# Reading an antibody interface, mutation by mutation

The starting design is an antibody Fv that sits against the loops and strands of a Cyanovirin-N domain-containing protein from Alternaria, touching it with both chains.

Target sequence: MQFSTTALAIISAFIASSNAAGTLSFTISTCSACSTASGCLIERLENLPANRCIRIFDGNKSLVITAVANPSCKVNLFTSSDCSESETPEVHQKIGVCDEFSPKNSYMITC

Starting design: VH: QVQLVQSGAEVKKPGASVKVSCKAFGYRISDVDIHWVRQAPGQGLEWVGWIKIDNGGTNYAQKFQGRVTMTRDTSISTAYMELSRLRSDDTAVYYCARLGLGNYTSNIWGQGTMVTVSS VL: DIQMTQSPSSVSASVGDRVTIACRASESIGHYLNWYQQRPGKAPQLLIYAADILLSGVPSRFSGSGSGTDFTLTINSLQPEDFATYYCQQDKGDPFTFGGGTKLEIK

In silico complex, binder last:
């Protein structure tokens, strides 16, 4: 006869563990298809804070979300440079999926 | 290896113009914006403006409006800054830079171009 | 134009010390604040953007804090390679103005 109560406690402890300080990580590329080919500029952005407007200065074309603190976290892309409240952002939320996008000037992570 | 390489030092008289070049290696310059920043000897950094390489759109600091022109030639991966009607207080090192989102290796500065304006 | 005021203009410290550098904006700039390091004879290099986000590859002894008008760069456990001049810069609005710089000298 097996005791299963110890397994439940271990699972609960691991579920409580999450990313340390940030909410979302993504890689962004100046090339299509999240390409890392020669001539592409790639930014690895890790453990980013939520609800912080961050400017984009390059002609980035694709991104892939590499980690999230929880499934509701998403990247919001804006054509404005200040994550304007009057603008409906382009939303990206799928982990591990390369998404292409038209030119943007700022982003914000929300969860 | 990605880098920005600038043209050599220039000595000019007041009233002349100078055109500084900034050539990109290891990536397509057309995919980035190029910023220009200057530094007078012993002084701090001063933002001059930026150019969007893909469409040639520019934005200049008000102090330089009417005297600065930023251009590019994508066929040779090169951006340019021209400053006209030079004064002695335009003596500075002029930097071109590609500013990225947060990857240390993608924040790239040229080596600087010394422009000396003297009578 | 948004004016950026840095203090102190210079600081002397020993290896292992904790150093703080202040930057104040003439109006609220939210988190649109960058920190640069410039070694003698070299181009500036970005350390921190959005007030407190370290670039990949920047040592964890560097940290930024603040929002609105008052910002701080902190170096914990100062190393010999940290001998440089540090600049803040706002990128909320054109022109993207810099602070006057803080020269860090190791005594």
């Amino acid at each position: 006869m097996q005791f299963s109560t110890t397994a439940l406690a271990i699972i609960s402890a691991f579920i409580a563990s999450s990313n340390a300080a940030g909410t979302l990580s993504f890689t962004i590329s100046t090339c299509s298809a999240c390409s890392t080919a020669s001539g592409c500029l790639i930014e690895r952005l890790e453990n980013l804070p939520a609800n912080r407007c961050i400017r984009i200065f390059d002609g980035n074309k694709s991104l892939v979300i590499t980690a999230v603190a929880n499934p509701s976290c998403k990247v919001n892309l804006f054509t404005s440079s200040d994550c304007s409240e009057s603008e409906t952002p382009e939303v990206h939320q799928k982990i591990g999926v390369c998404d292409e996008f038209s030119p943007k000037n700022s982003y914000m992570i929300t969860c | 290896q990605v880098q920005l390489v600038q043209s050599g030092a220039e000595v000019k008289k007041p009233g002349a113009s100078v055109k500084v070049s900034c050539k990109a290696f290891g990536y397509r310059i057309s995919d980035v914006d190029i910023h220009w920043v200057r530094q007078a000897p012993g002084q701090g950094l001063e933002w001059v403006g930026w150019i969007k390489i893909d469409n040639g759109g520019t934005n200049y600091a008000q102090k330089f409006q009417g005297r600065v022109t930023m251009t590019r030639d994508t066929s040779i991966s090169t951006a340019y800054m021209e400053l006209s009607r030079l004064r002695s207080d335009d003596t500075a090192v002029y930097y071109c830079a590609r500013l990225g989102l947060g990857n240390y290796t993608s924040n790239i500065w040229g080596q600087g171009t010394m422009v000396t304006v003297s009578s | 134009d948004i004016q950026m005021t840095q203090s102190p203009s210079s600081v002397s410290a020993s290896v292992g010390d904790r150093v703080t550098i202040a930057c104040r904006a003439s109006e609220s700039i939210g988190h649109y604040l960058n920190w640069y390091q410039q070694r003698p004879g070299k181009a500036p290099q970005l350390l921190i953007y959005a007030a407190d986000i370290l670039l990949s590859g920047v040592p964890s002894r560097f940290s930024g804090s603040g929002s609105g008008t008052d910002f701080t760069l902190t170096i914990n456990s100062l190393q010999p390679e940290d001998f440089a001049t540090y600049y803040c810069q706002q990128d909320k609005g054109d022109p993207f103005t810099f602070g006057g710089g803080t020269k860090l000298e190791i005594k």

Heavy-chain Arg98 forms salt bridges with the target's Glu43 and Asp58, while the light chain covers the target's Arg52 through Arg55. Both chains meet the target's Phe57. Numbering runs sequentially along each chain and follows no antibody scheme.

All structures and binding changes here come from a computational model, and none is measured. Each design is made from, and compared with, the best so far, called the incumbent.

## 1. Heavy-chain Asn103→Ser

If you try heavy-chain Asn103→Ser, what do you anticipate for binding? Essentially no predicted change.

In CDR-H3, the asparagine's backbone hydrogen-bonds to target Glu43. Serine instead rests against target Leu45, and heavy-chain His35 leaves target Phe57. The exchange appears even, and the starting design stays.

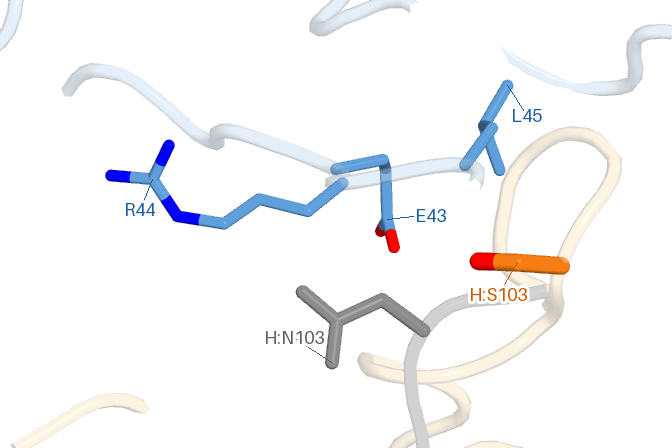
Heavy-chain Asn103→Ser near target Glu43, Arg44 and Leu45, with the old binder overlaid on the new pose, the old side chain gray, the new orange and the target blue. The close-ups each come from a single predicted structure, whose polar contacts are dashed; the description keeps to bonds found in a majority of the models.

## 2. Light-chain Tyr32→Phe

Does light-chain Tyr32→Phe strengthen, weaken or preserve binding? It strengthens it, by this estimate.

This CDR-L1 ring keeps its place against target Cys53 and Arg55 and now also reaches Asp82. Only a hydroxyl is removed, which suggests that the site prefers a nonpolar ring tip. This design becomes the incumbent.

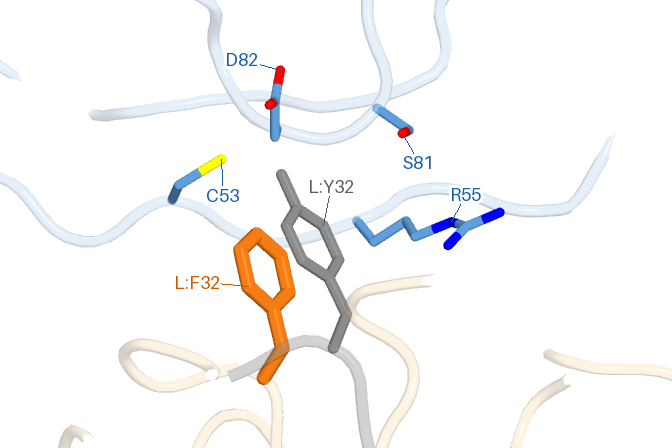
Light-chain Tyr32→Phe beside target Cys53, Arg55, Ser81 and Asp82.

## 3. Light-chain Asp91→Tyr

Would you estimate that light-chain Asp91→Tyr improves, impairs or maintains binding? It is predicted to maintain it.

Either residue in this CDR-L3 position touches target Phe57 and hydrogen-bonds through its backbone to Arg55. Tyrosine also leans on that arginine, and heavy-chain Gly100 gains a backbone bond with target Phe57. The additions bring no clear benefit, so aspartate stays.

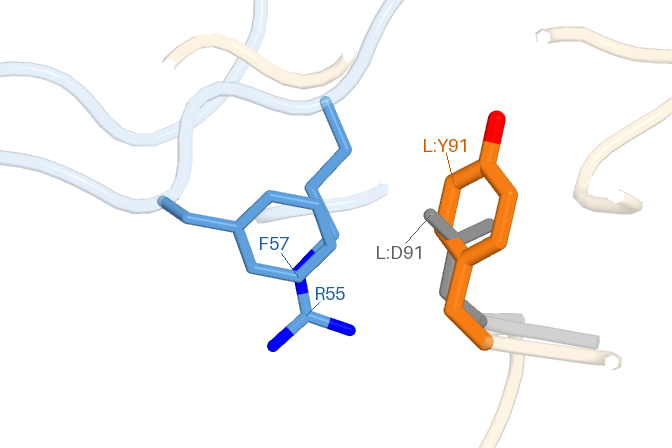
Light-chain Asp91→Tyr with target Arg55 and Phe57.

## 4. Light-chain Asp91→Phe

Light-chain Asp91→Phe binds better than the incumbent: agree or disagree? Disagree; it is predicted to bind worse.

Phenylalanine makes the same contacts as tyrosine, but heavy-chain Ser106 loses its hydrogen bond to target Glu43. That loss may matter, or the position may prefer a polar group, which aspartate and tyrosine both supply.

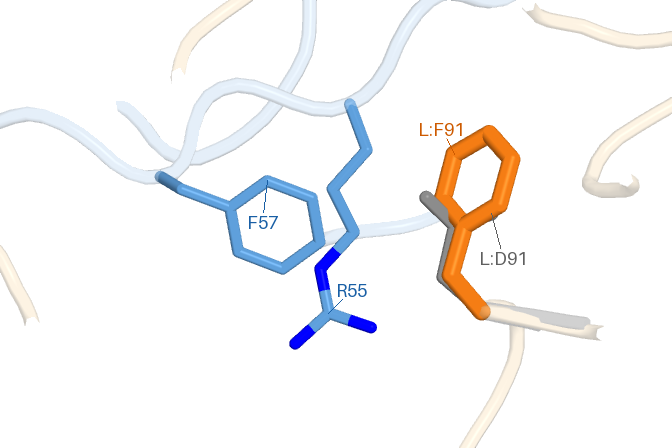
Light-chain Asp91→Phe with target Arg55 and Phe57.

## 5. Heavy-chain Leu101→Val and Tyr104→Pro

Is heavy-chain Leu101→Val with Tyr104→Pro an upgrade or a downgrade? Neither; the model sees a sideways move.

In the incumbent's CDR-H3, leucine touches target Ile28, Thr30 and Asp58, and tyrosine meets Phe57. Valine only grazes target Glu43, Leu45, Ile54 and Arg55, while proline has no lasting contact. The larger side chains seem dispensable together, though neither mutation is kept.

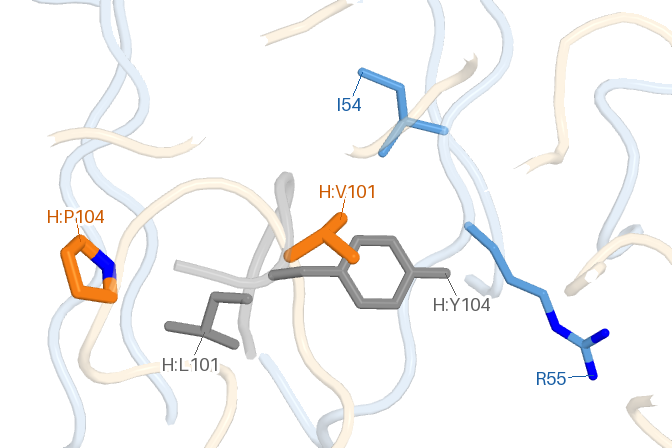
Heavy-chain Leu101→Val and Tyr104→Pro near target Ile54 and Arg55, with the old binder overlaid on the new pose.

## 6. Heavy-chain Asp31→His

Does heavy-chain Asp31→His tend to improve or spoil binding? In the model, it seems to do neither.

This CDR-H1 aspartate lies against target Thr30 and shares a backbone hydrogen bond with Gly59. Histidine keeps the threonine contact and bonds to that residue's backbone instead. One bond apparently substitutes for the other, and the incumbent stands.

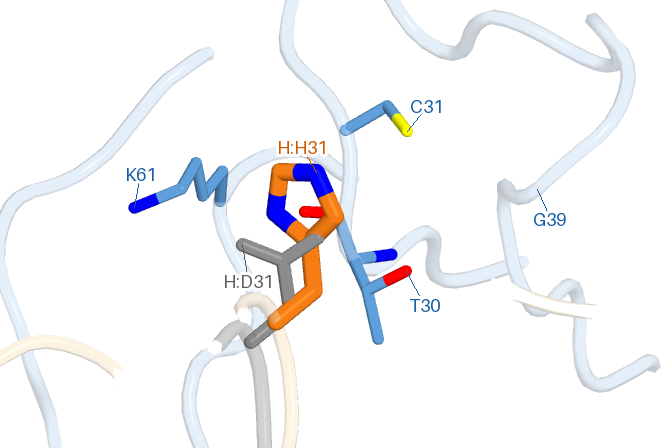
Heavy-chain Asp31→His near target Thr30, Cys31, Gly39 and Lys61.

## 7. Heavy-chain Asp31→Thr

What would you anticipate from heavy-chain Asp31→Thr? Computed binding is essentially unchanged.

Threonine preserves both the contact with target Thr30 and the backbone bond with Gly59, while heavy-chain Val2 reaches target Leu41. Neither preserved interaction needs a negative charge, which may explain the tolerance. Aspartate stays.

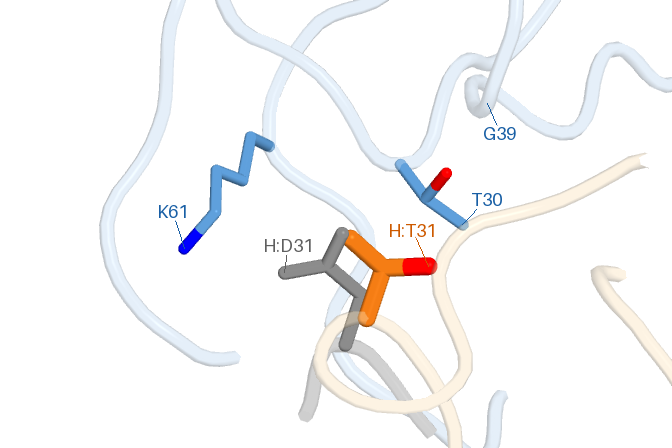
Heavy-chain Asp31→Thr near target Thr30, Gly39 and Lys61.

## 8. Light-chain Tyr49→Val and Ile53→Asp

What is your best estimate for light-chain Tyr49→Val with Ile53→Asp? The pair weakens predicted binding.

The framework tyrosine covers target Ile54, and the CDR-L2 isoleucine meets target Pro49. Valine makes no stable contact, and aspartate only brushes the proline. The antibody shifts, gaining CDR-H3 contacts but losing those of heavy-chain Ser106 with target Glu43 and light-chain Phe32 with target Asp82. Lost hydrophobic cover is a plausible cause, though this design cannot apportion blame.

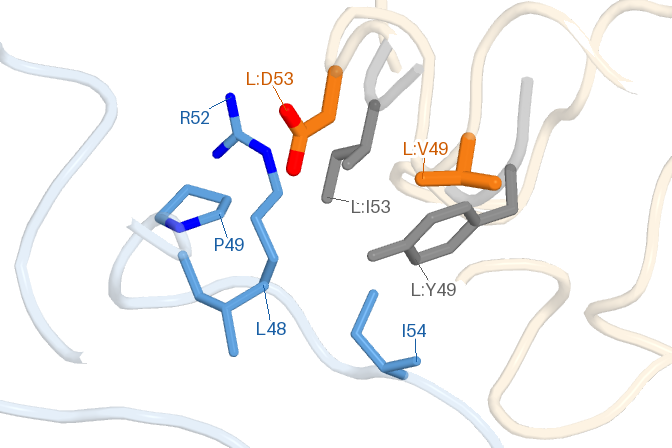
Light-chain Tyr49→Val and Ile53→Asp with target Leu48, Pro49, Arg52 and Ile54.

## 9. Light-chain Phe96→Pro

Does light-chain Phe96→Pro improve, impair or maintain binding? It likely maintains it, according to the model.

The CDR-L3 ring lies against target Arg55 and Phe57, and proline holds neither. The antibody repositions, and heavy-chain Val2 meets target Leu41. These contacts do not readily explain why losing the ring costs so little. The incumbent remains.

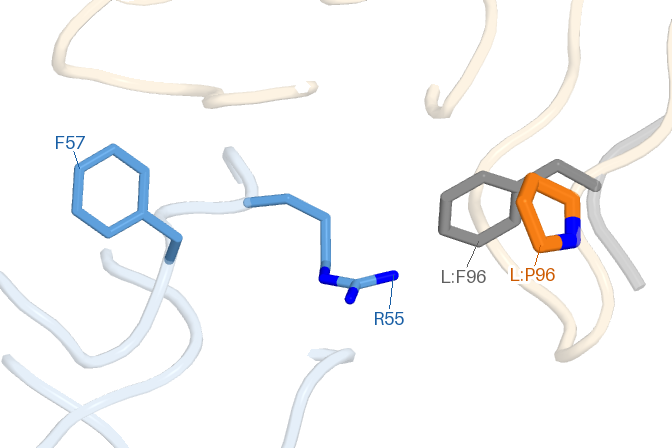
Light-chain Phe96→Pro with target Arg55 and Phe57.

## 10. Light-chain Ile53→Asp

Light-chain Ile53→Asp alone beats the incumbent: agree or disagree? Disagree; its modelled binding is worse.

Aspartate trades isoleucine's contact with target Pro49 for a salt bridge to target Arg52. Light-chain Asp52 already pairs with that arginine, so another carboxylate may not repay the lost nonpolar contact and the cost of shedding water. This mutation could also account for some of design 8's decline.

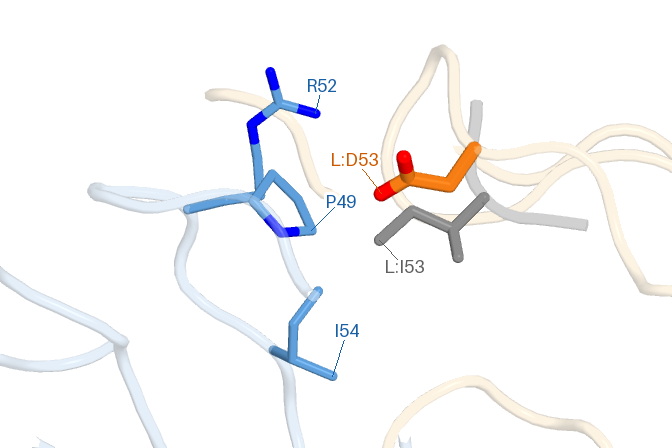
Light-chain Ile53→Asp with target Pro49, Arg52 and Ile54.

## 11. Heavy-chain Asn103→Ser and light-chain Gly93→Ser

Is heavy-chain Asn103→Ser with light-chain Gly93→Ser an upgrade or a downgrade? A predicted upgrade, and the new incumbent.

The heavy-chain serine gives up the contact that asparagine has with target Leu45 in this background. In CDR-L3, serine skims target Arg55 just as glycine does. The gains lie elsewhere: heavy-chain Asp31 forms a salt bridge with target Lys61, and heavy-chain Trp50 and Leu101 meet target Phe57 and Leu45, respectively. The effect therefore looks indirect. Design 1 tests the heavy-chain mutation only in an earlier background, so credit stays with the pair.

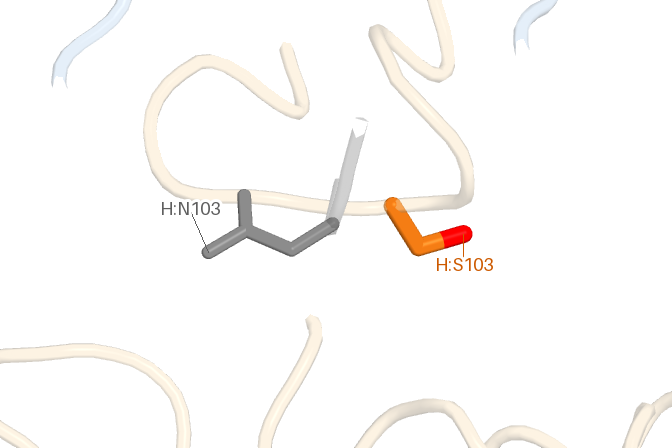
Heavy-chain Asn103→Ser, with the old binder overlaid on the new pose and no target residue near enough to draw.

## 12. Heavy-chain Arg28→Asn

Would you say heavy-chain Arg28→Asn improves or spoils binding? Neither, by this prediction.

The CDR-H1 arginine shares a backbone hydrogen bond with target Gly39, which asparagine scarcely reaches. Heavy-chain Ser106 also eases away from target Glu43. Both contacts appear expendable here, and arginine is retained.

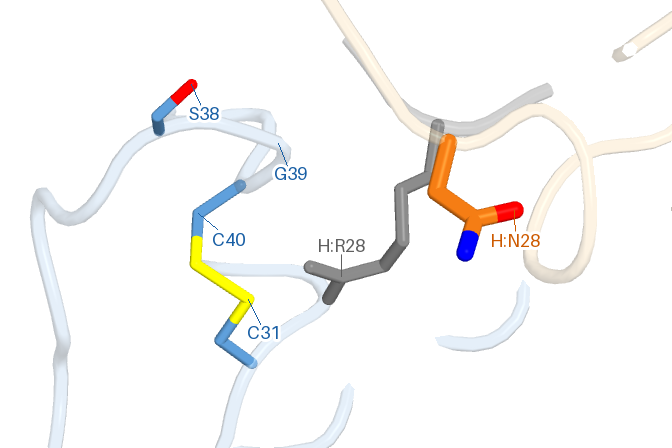
Heavy-chain Arg28→Asn near target Cys31, Ser38, Gly39 and Cys40.

## 13. Light-chain Phe32→Tyr

If you now try light-chain Phe32→Tyr, what do you expect? A decline in predicted binding.

Both rings touch target Cys53 and Arg55, and tyrosine adds a hydrogen bond to the backbone of target Ser81. A hydroxyl must give up water to make such a bond, and here the trade may be unfavorable. The result agrees with design 2, and phenylalanine stays.

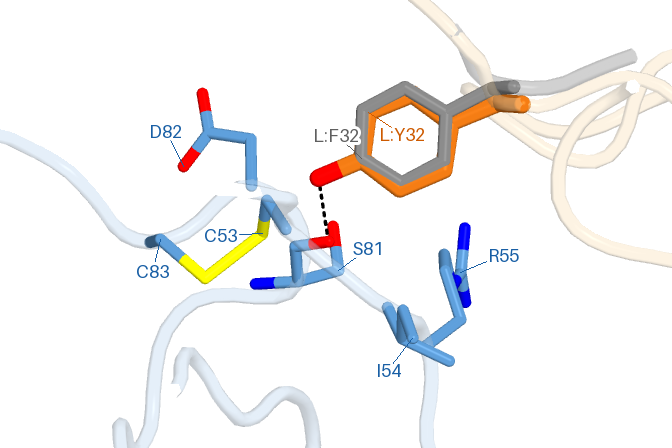
Light-chain Phe32→Tyr among target Cys53, Arg55, Ser81 and Asp82.

## 14. Heavy-chain Asp31→Phe

Will heavy-chain Asp31→Phe strengthen, weaken or preserve binding? It preserves it, by this estimate.

Phenylalanine forfeits the salt bridge to target Lys61, keeps the Thr30 and Gly59 interactions, and adds target Cys31. Heavy-chain Asp33 also gains a backbone bond to target Asp58. The new contacts may offset the lost charge pair, and the incumbent holds.

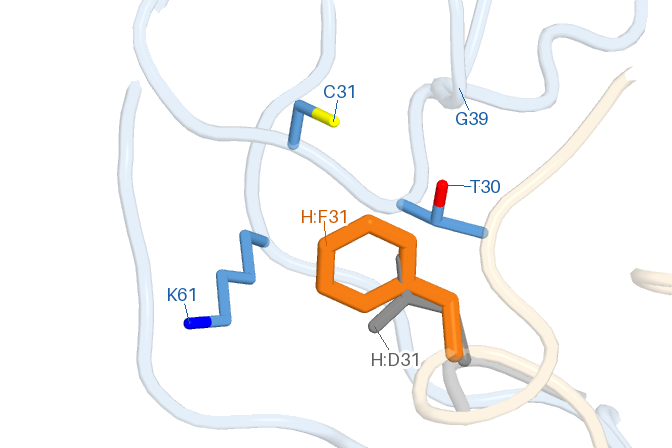
Heavy-chain Asp31→Phe near target Thr30, Cys31, Gly39 and Lys61.

## 15. Heavy-chain Tyr104→Arg and light-chain Asp91→Tyr

Does heavy-chain Tyr104→Arg with light-chain Asp91→Tyr improve, impair or maintain binding? It is expected to impair it.

Arginine forms a salt bridge with target Asp58, where the tyrosine it replaces has no consistent partner. The light-chain position keeps its contacts with target Arg55 and Phe57. However, the antibody moves: despite new CDR-H3 contacts, heavy-chain Asp31 loses target Thr30, Gly59 and Lys61, and heavy-chain Asp33 approaches the like-charged target Asp58. Design 3's neutral result casts suspicion on the arginine, but it is never tested alone.

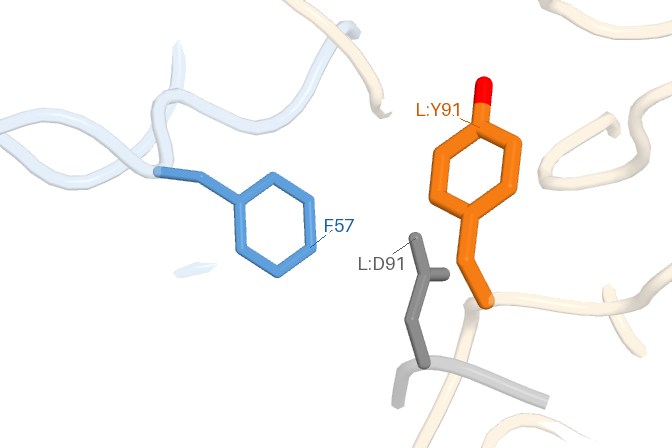
Light-chain Asp91→Tyr beside target Phe57.

## 16. Heavy-chain Asp33→Met and light-chain Ala50→Trp

Heavy-chain Asp33→Met with light-chain Ala50→Trp makes a better binder: agree or disagree? Disagree; predicted binding is far worse.

In CDR-H1, methionine turns faint contacts into a firm one with target Phe57 and a backbone bond to Asp58. In CDR-L2, tryptophan replaces alanine's backbone bond to target Arg52 with a bond to the Cys53 backbone, and spreads over Arg52 through Ile54. Meanwhile, heavy-chain Trp50 and light-chain Asp91 lose target Phe57, and light-chain His31 loses target Arg52. Added bulk may displace these neighbors, though either mutation could be responsible.

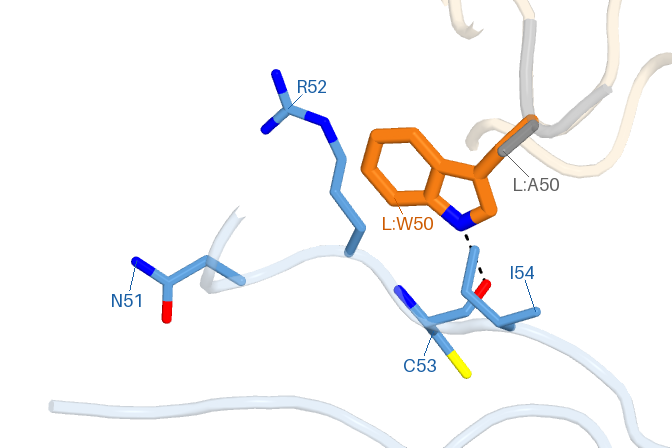
Light-chain Ala50→Trp near target Asn51, Arg52, Cys53 and Ile54, with the old binder overlaid on the new pose.

## 17. Heavy-chain Leu101→Gly

Is heavy-chain Leu101→Gly an upgrade or a downgrade? A computed upgrade, and it becomes the incumbent.

Leucine touches target Ile28, Glu43, Leu45 and Ile56, whereas glycine merely grazes Glu43. Light-chain Ile53 gains target Leu48, but heavy-chain Asp31 loses its salt bridge and heavy-chain Ser106 sits less snugly against target Glu43. Contacts alone do not explain the gain. Glycine may let CDR-H3 adopt a shape unavailable to leucine or to the valine of design 5.

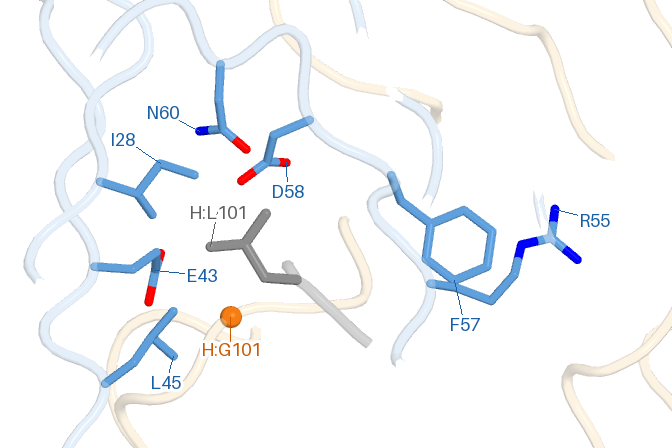
Heavy-chain Leu101→Gly amid target Ile28, Glu43, Leu45, Phe57 and Asp58.

## What this target wants from a binder

Design 17 is the best overall, with far better predicted binding than the start and a confidently modelled interface. It carries heavy-chain Leu101→Gly and Asn103→Ser, and light-chain Tyr32→Phe and Gly93→Ser.

Final design: VH: QVQLVQSGAEVKKPGASVKVSCKAFGYRISDVDIHWVRQAPGQGLEWVGWIKIDNGGTNYAQKFQGRVTMTRDTSISTAYMELSRLRSDDTAVYYCARLGGGSYTSNIWGQGTMVTVSS VL: DIQMTQSPSSVSASVGDRVTIACRASESIGHFLNWYQQRPGKAPQLLIYAADILLSGVPSRFSGSGSGTDFTLTINSLQPEDFATYYCQQDKSDPFTFGGGTKLEIK

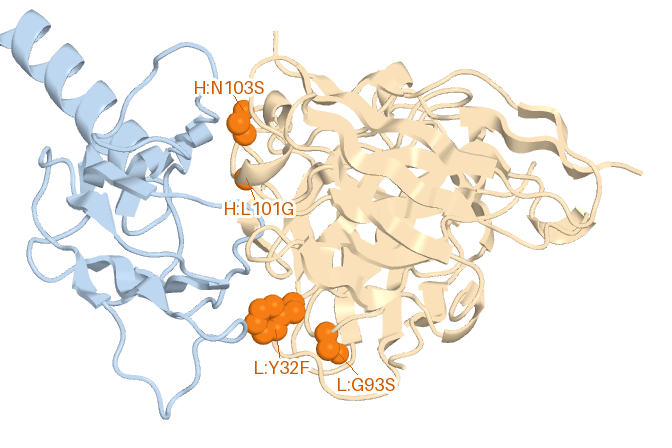
The final complex, with the target pale blue, the binder pale orange and the side chains that differ from the start as orange spheres.

In the light chain, the predictions favor a ring without a hydroxyl at position 32, against target Cys53 and Arg55, and a hydrophobic side chain at 53, against target Leu48 and Pro49. Light-chain position 91 accepts aspartate or tyrosine more readily than phenylalanine. They also favor glycine at heavy-chain 101, and serine at heavy-chain 103 together with serine at light-chain 93. Heavy-chain position 31 tolerates charged, polar and aromatic residues.

In the final model, heavy-chain Gly102, Ser103 and Ser106 hydrogen-bond to target Glu43, and aromatic residues from both chains surround target Phe57. Heavy-chain Arg98 pairs with target Glu43 and Asp58, and light-chain Asp52 with target Arg52, although no design tests those salt bridges.

The predictions discourage aspartate at light-chain 53, the bulky pairing of heavy-chain Met33 with light-chain Trp50, and heavy-chain Arg104 combined with light-chain Tyr91. Each can add an attractive local interaction while weakening the modelled interface as a whole.